The starting design is a 75-residue minibinder that meets its target, a putative chitinase from Pseudoduganella, with two helices and the long loop between them.

Target sequence: MNLTTDQLQQIAPSVGARAGEYAKALNAAMSRFGIDGPKRAAHFLAQVAHESGEFSRVRENLNYSAAGLRSTWPARFPSMEAAAPFARNPEKIANYVYANRMGNGNERSGDGWRYRGAGWIQLTGRDNHQEVARELAVIGDIGDWLSTVTGAALSAAWFWWKSGCNPLADAGNVDAISDLINIGHVTAKQGDSVGYDKRLSLTRHCLKVLS

Starting binder sequence: VFDLDDLDREEFDRVMRRFRERGPREFRGRFFRGFRDPEELLEFLLEDFGGDDPDFRREAQRLLDEYRRRRRRRQ

A model of the two together, with the target as the first chain:
Amino acid sequence: MNLTTDQLQQIAPSVGARAGEYAKALNAAMSRFGIDGPKRAAHFLAQVAHESGEFSRVRENLNYSAAGLRSTWPARFPSMEAAAPFARNPEKIANYVYANRMGNGNERSGDGWRYRGAGWIQLTGRDNHQEVARELAVIGDIGDWLSTVTGAALSAAWFWWKSGCNPLADAGNVDAISDLINIGHVTAKQGDSVGYDKRLSLTRHCLKVLS
Amino acid sequence: VFDLDDLDREEFDRVMRRFRERGPREFRGRFFRGFRDPEELLEFLLEDFGGDDPDFRREAQRLLDEYRRRRRRRQ
């Protein structure tokens, strides 16, 4: 697959002047994980663009107001008083809400902040960061690497491949792909993924652009 | 990708659909890529999201109990 700068700008206009850099990284990642030809690439690019806001989001933003904390984690922050000590403190929030989950240590470990969502597909948690670091032979800080254009592209393609999406793309099965990317399993009911109509529309757009 | 062999698939999908419709905006699009298995996910729904929706809490708790029960029988 040879995604051009112009094609990426049509798929994700927000990337702007960096489209050449992004296309290079995406081509390398797609080549490595068997995302071959325009059909597989269109499905892959549509899902990743949807998940990342046109490749713009690479690290979780945890800078919540007290009200935002209450709306996001209503059981964890049952009152404004409970939320107030955490408000506008992303590191403190991350270490609290992600403690003892996804392989993270307790709140004092700092793991929640260290292993917060990273990359275009927002891999979250110590277990997931360690798995991708092992499988892609990453040296150094894994969250920092996932936040680079190269790391974001490779980890997205790795997750796509690991999820079994290539043969689903061959079959044109946007619903099954959307389910796997969004909710982690295929459901019987069509359209169960969040934003399915947008994922479908973007997939059709990518197919046209890459044709 | 979750192994769903230890729960009622239709009930799990219904619980997850309700969460996706009513749950936190920030988790709707990428929520499942963090959790190890359905047990950890259901624990999250009960501990962090449940709020004052007792029907949702009961349904999620029943599903968690079923998952744990079926897993124990397999061991």

The binder's first helix lies against the target's His185, Asp192 and Val194. From the loop, binder Phe27 rests on target Thr72 and Trp73, while binder Arg33 reaches target Glu51. The second helix faces the target's Arg76 and Arg101. All structures and binding effects described here come from computer prediction, not laboratory testing.

The first mutant has tyrosine in place of Phe27 and methionine in place of Arg33. Besides its salt bridge to Glu51, the arginine hydrogen-bonds to the target backbone at Ile121 and Ile181 and lies against Phe159. The pair is expected to hurt binding, and no reliable bound arrangement emerges. Methionine cannot reproduce arginine's polar network, a plausible cause, but the tyrosine may also contribute.

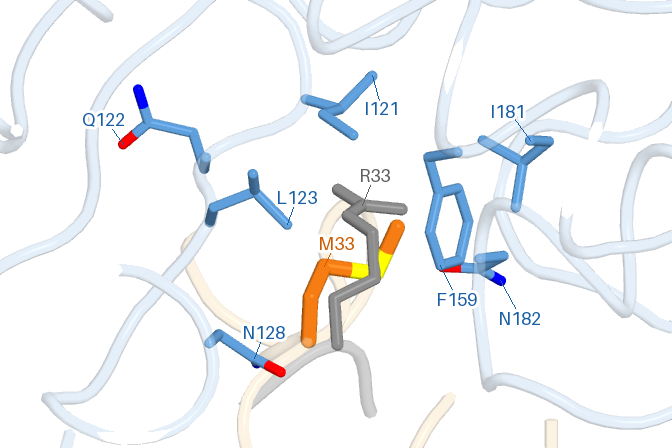
Methionine (orange) in place of Arg33 (gray), with target residues in blue, including Ile121, Asn128, Phe159 and Ile181. Only one of the repeated predictions is pictured each time, with dashes for its possible hydrogen bonds; only those that persist from model to model count as bonds in the text.

The next mutant has aspartate in place of Glu47, which forms a salt bridge with target Arg101. Little change in binding is expected. The shorter acid keeps the bridge, so side-chain length seems to matter little here. The starting design stays.

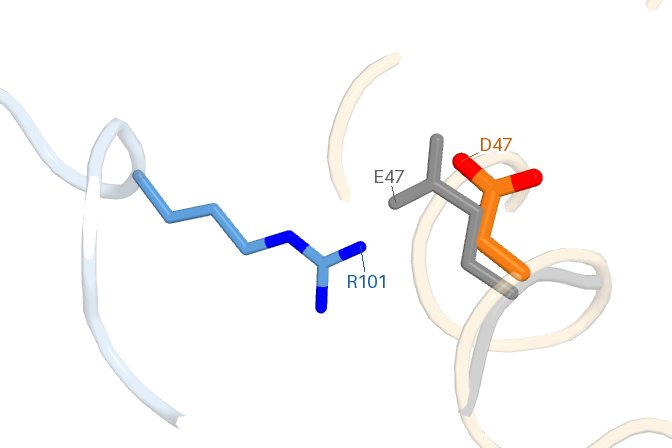
Aspartate in place of Glu47, beside target Arg101.

Alanine in place of Asp48 removes an acid that pairs with the target's Arg76 and Arg101, touches Trp73 and shares a backbone hydrogen bond with Ala75. This is expected to help, and the mutant becomes the best design so far. Alanine keeps the Trp73 and Ala75 contacts, while binder Arg30 gains a salt bridge to target Glu60, and binder Phe35 and Phe44 meet target Met102 and Tyr98, respectively. A charge beside the tryptophan may have cost more than its salt bridges returned.

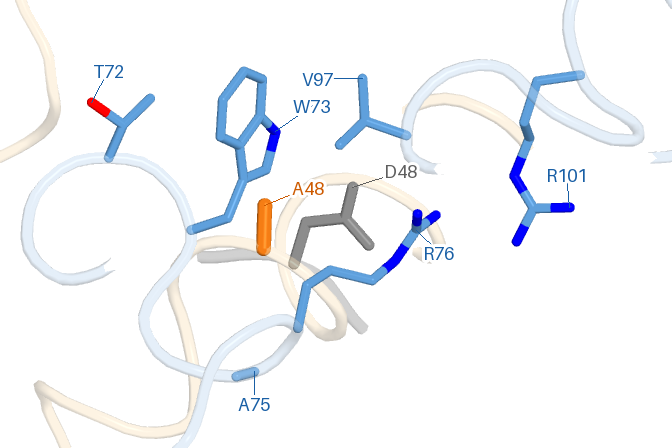
Alanine in place of Asp48, near target Trp73, Ala75, Arg76 and Arg101.

On that background come histidine in place of Val1, which only grazes target Ser163 and Gly184, and methionine in place of the new Ala48, next to Trp73. Together they are expected to help, and both are carried forward. His1 brushes target Lys162, and Met48 lies on Trp73 without the bond to Ala75. Binder Arg9 and Gly29 gain hydrogen bonds to target Val186 and Asn182, respectively. A longer nonpolar chain may suit the tryptophan ring, though neither edit can be credited alone.

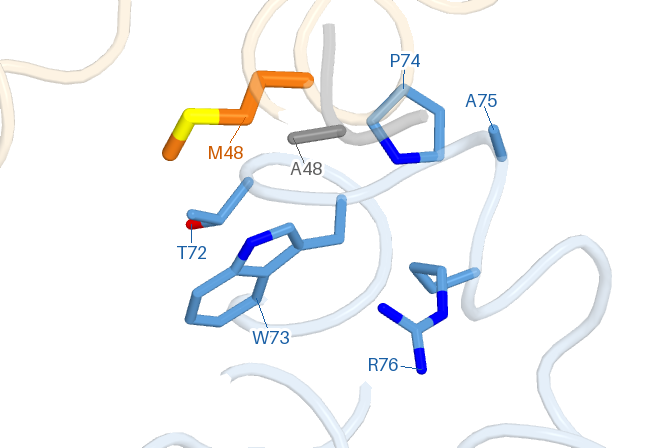
Methionine in place of Ala48, near target Trp73, Ala75 and Arg76.

Leucine in place of Phe27 changes the ring that rests on target Thr72 and Trp73. The edit is expected to hurt and is dropped. Leucine touches Thr72 but no longer Trp73, suggesting that phenylalanine's broad face is needed to span both.

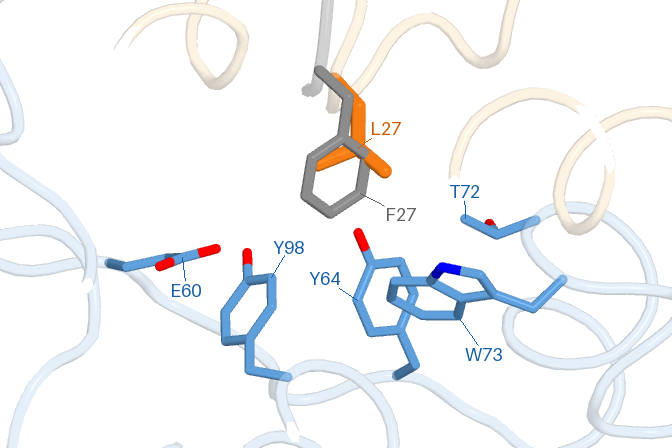
Leucine in place of Phe27, near target Tyr64, Thr72, Trp73 and Tyr98.

Glycine in place of Arg20 strips from the first helix a side chain that lies along target Ile183 and Val194 and forms a salt bridge with Asp192. Predicted binding stays about the same, and the edit is not kept. Glycine just reaches Val194, and binder Asp13 loses its hydrogen bond to target His185. The contacts do not explain why these losses cost so little.

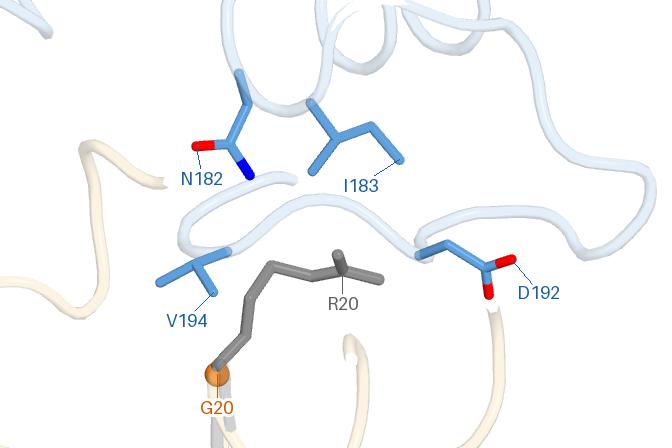
Glycine in place of Arg20, near target Ile183, Asp192 and Val194.

Another mutant combines methionine in place of Phe35, which touches target Met102, with leucine in place of Glu47, which by now pairs with both Arg76 and Arg101 and bonds to the Ala75 backbone. The combination is expected to hurt badly and is discarded. Met35 still touches Met102, but Leu47 keeps only a contact with Arg76, although binder Glu43 picks up a bridge to Arg101. With Asp48 already gone, losing another acid opposite these arginines is a likely cause, but the lost ring could matter too.

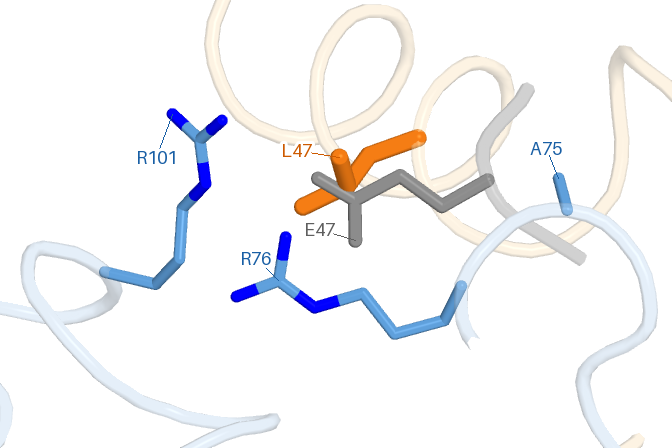
Leucine in place of Glu47, near target Ala75, Arg76 and Arg101.

At the binder's amino terminus, glycine in place of His1, which brushes target Lys162, accompanies methionine in place of Leu4, which rests on target His185. No appreciable effect on binding is expected, so neither is adopted. Gly1 skims target Gly184 and Met4 finds no stable partner, which suggests that this end contributes little.

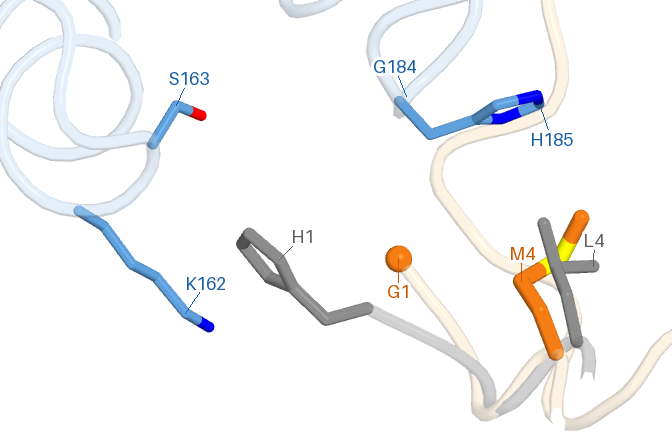
Glycine in place of His1 and methionine in place of Leu4, near target Lys162, Gly184 and His185.

The following mutant has leucine in place of Phe2, which at this stage has no stable target contact, and glutamine in place of Gly29, whose backbone bonds to target Asn182. These edits are expected to help, and both enter the best design so far. Leu2 also lacks a partner, while Gln29 keeps the Asn182 bond. The backbones of binder Arg28 and Gly34 gain bonds to target Asn182 and Asn128, respectively, and binder Arg36 trades its salt bridge with target Asp127 for a bond to that residue's backbone. The loop may be better seated, though the two edits are not separated.

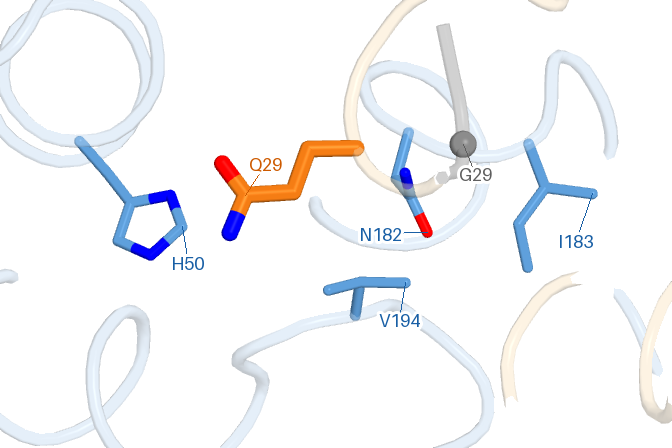
Glutamine in place of Gly29, near target His50, Asn182, Ile183 and Val194.

Isoleucine in place of Phe31 alters a loop residue lying against target Tyr98 and Met102. The prediction is that this helps, and it is retained. Isoleucine only skims Tyr98, and binder Phe44 leaves target Trp73, but Gln29 now lies against target Glu51 and bonds to its backbone. The smaller side chain may let the neighboring loop settle more closely.

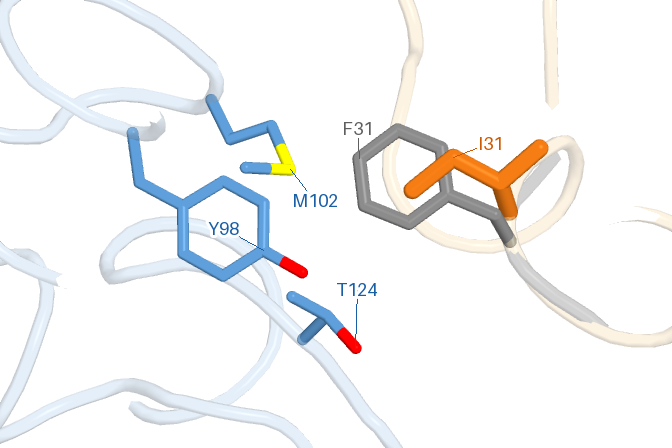
Isoleucine in place of Phe31, near target Tyr98, Met102 and Thr124.

Next, alanine in place of Gln29 is paired with serine in place of Met48. The glutamine now bonds to target His50, Glu51 and Asn182, and the methionine covers Trp73. This mutant is expected to hurt binding and is set aside. Ala29 touches only target Val194, and Ser48 bonds to the Ala75 backbone but leaves Trp73. Losing either the polar network or the nonpolar contact could account for the decline.

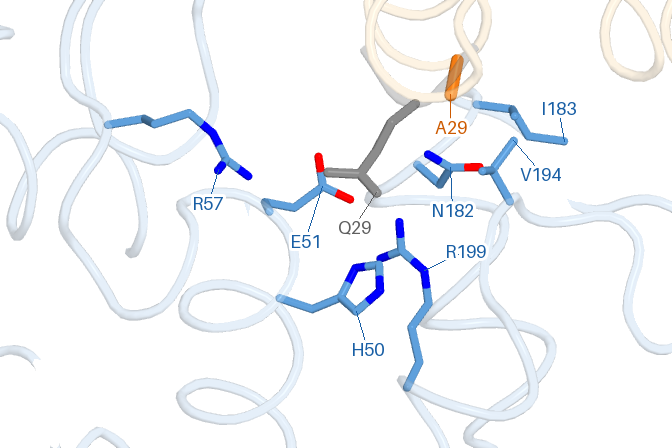
Alanine in place of Gln29, near target His50, Glu51, Asn182 and Val194.

Alanine in place of Glu26, which grazes target Tyr64, comes with histidine in place of Phe35, which lies against target Arg101 and Met102. The pair is expected to hurt, so both original residues stay. Ala26 still grazes Tyr64, but His35 touches only Met102, and binder Gln29 loses its bond to target Glu51. A smaller, more polar ring may cover this patch less well, although the alanine cannot be excluded as a cause.

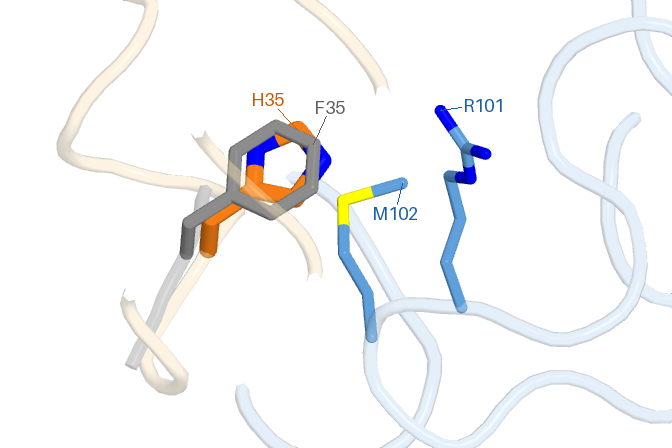
Histidine in place of Phe35, beside target Arg101 and Met102.

Beyond the second helix, alanine in place of the binder's Gly51 adds a methyl group where there is only slight contact with target Pro74. Binding is expected to be about unchanged, and glycine stays. The contact remains slight, as befits a position at the rim.

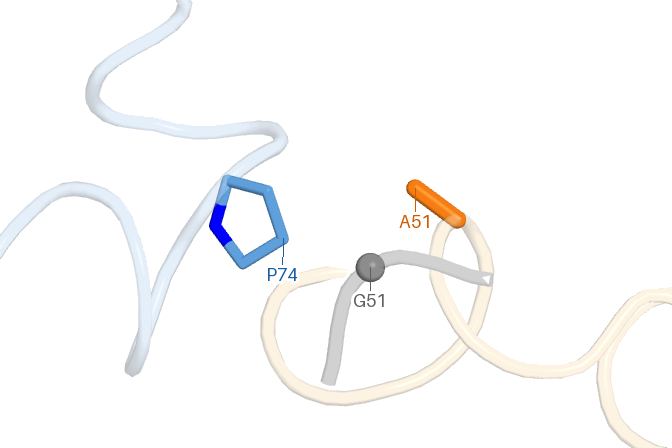
Alanine in place of binder Gly51 near target Pro74, with the old binder laid onto the new pose.

Tyrosine in place of Phe49 adds a hydroxyl to another residue that just reaches target Pro74. This too is expected to make little difference and is not kept. The tyrosine has no lasting target contact, so its hydroxyl probably has little to offer the interface.

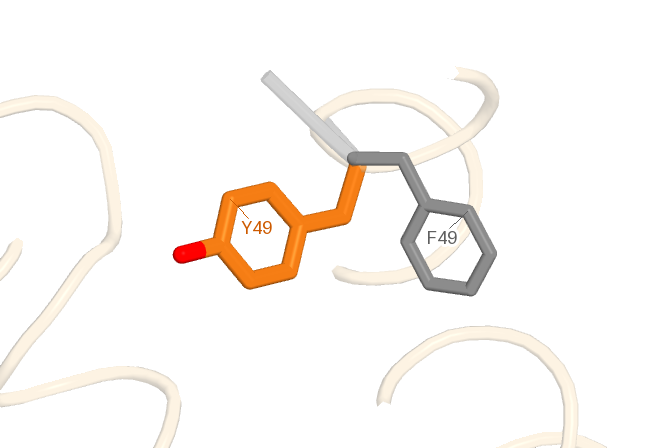
Tyrosine in place of Phe49, with no target residue close enough to be drawn.

Proline in place of Arg30 removes a side chain that touches target Gln122 and forms a salt bridge with Glu60. The edit is expected to hurt and is rejected. Proline only brushes target Glu51, Gln122 and Asn182, while binder Arg28 and Gln29 lose their bonds to Asn182 and His50, respectively. Both the missing charge and proline's constrained backbone probably unsettle the loop.

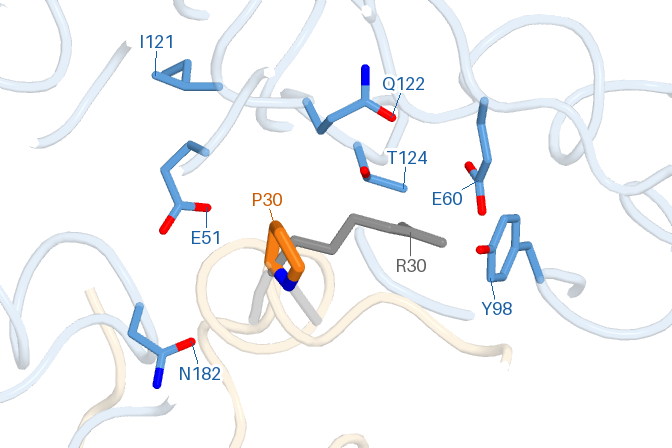
Proline in place of Arg30, near target Glu51, Glu60, Gln122 and Asn182.

The best design overall carries His1, Leu2, Gln29, Ile31 and Met48. It is predicted to bind far better than the start, and its interface is modelled with confidence.

Final binder sequence: HLDLDDLDREEFDRVMRRFRERGPREFRQRIFRGFRDPEELLEFLLEMFGGDDPDFRREAQRLLDEYRRRRRRRQ

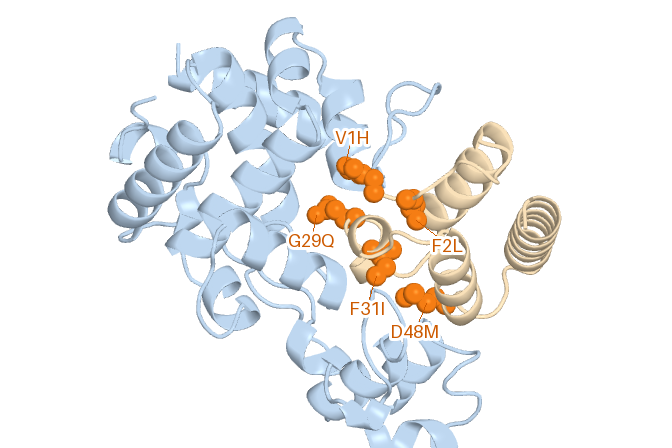
The final complex, with the target pale blue, the binder pale orange and side chains that differ from the start as orange spheres.

Against this target, the predictions favor a central loop rich in polar contacts: glutamine at binder position 29 for target His50 and Glu51, arginine at 30 for Glu60, and arginine at 33 for Glu51 and nearby backbone groups. Around these, they favor phenylalanine at 27 across Thr72 and Trp73, isoleucine over phenylalanine at 31, and phenylalanine at 35 against Arg101 and Met102. On the second helix, they favor an acid at 47 facing Arg76 and Arg101, and a nonpolar residue at 48 against Trp73. The evidence for 29, 33, 35 and the charge at 47 is less certain because it comes from paired edits. Binder positions 1, 4, 20, 49 and 51 appear tolerant of the changes tried. The choices to avoid are leucine at 27, proline at 30, aspartate at 48 and, more tentatively, uncharged replacements at 33 or 47.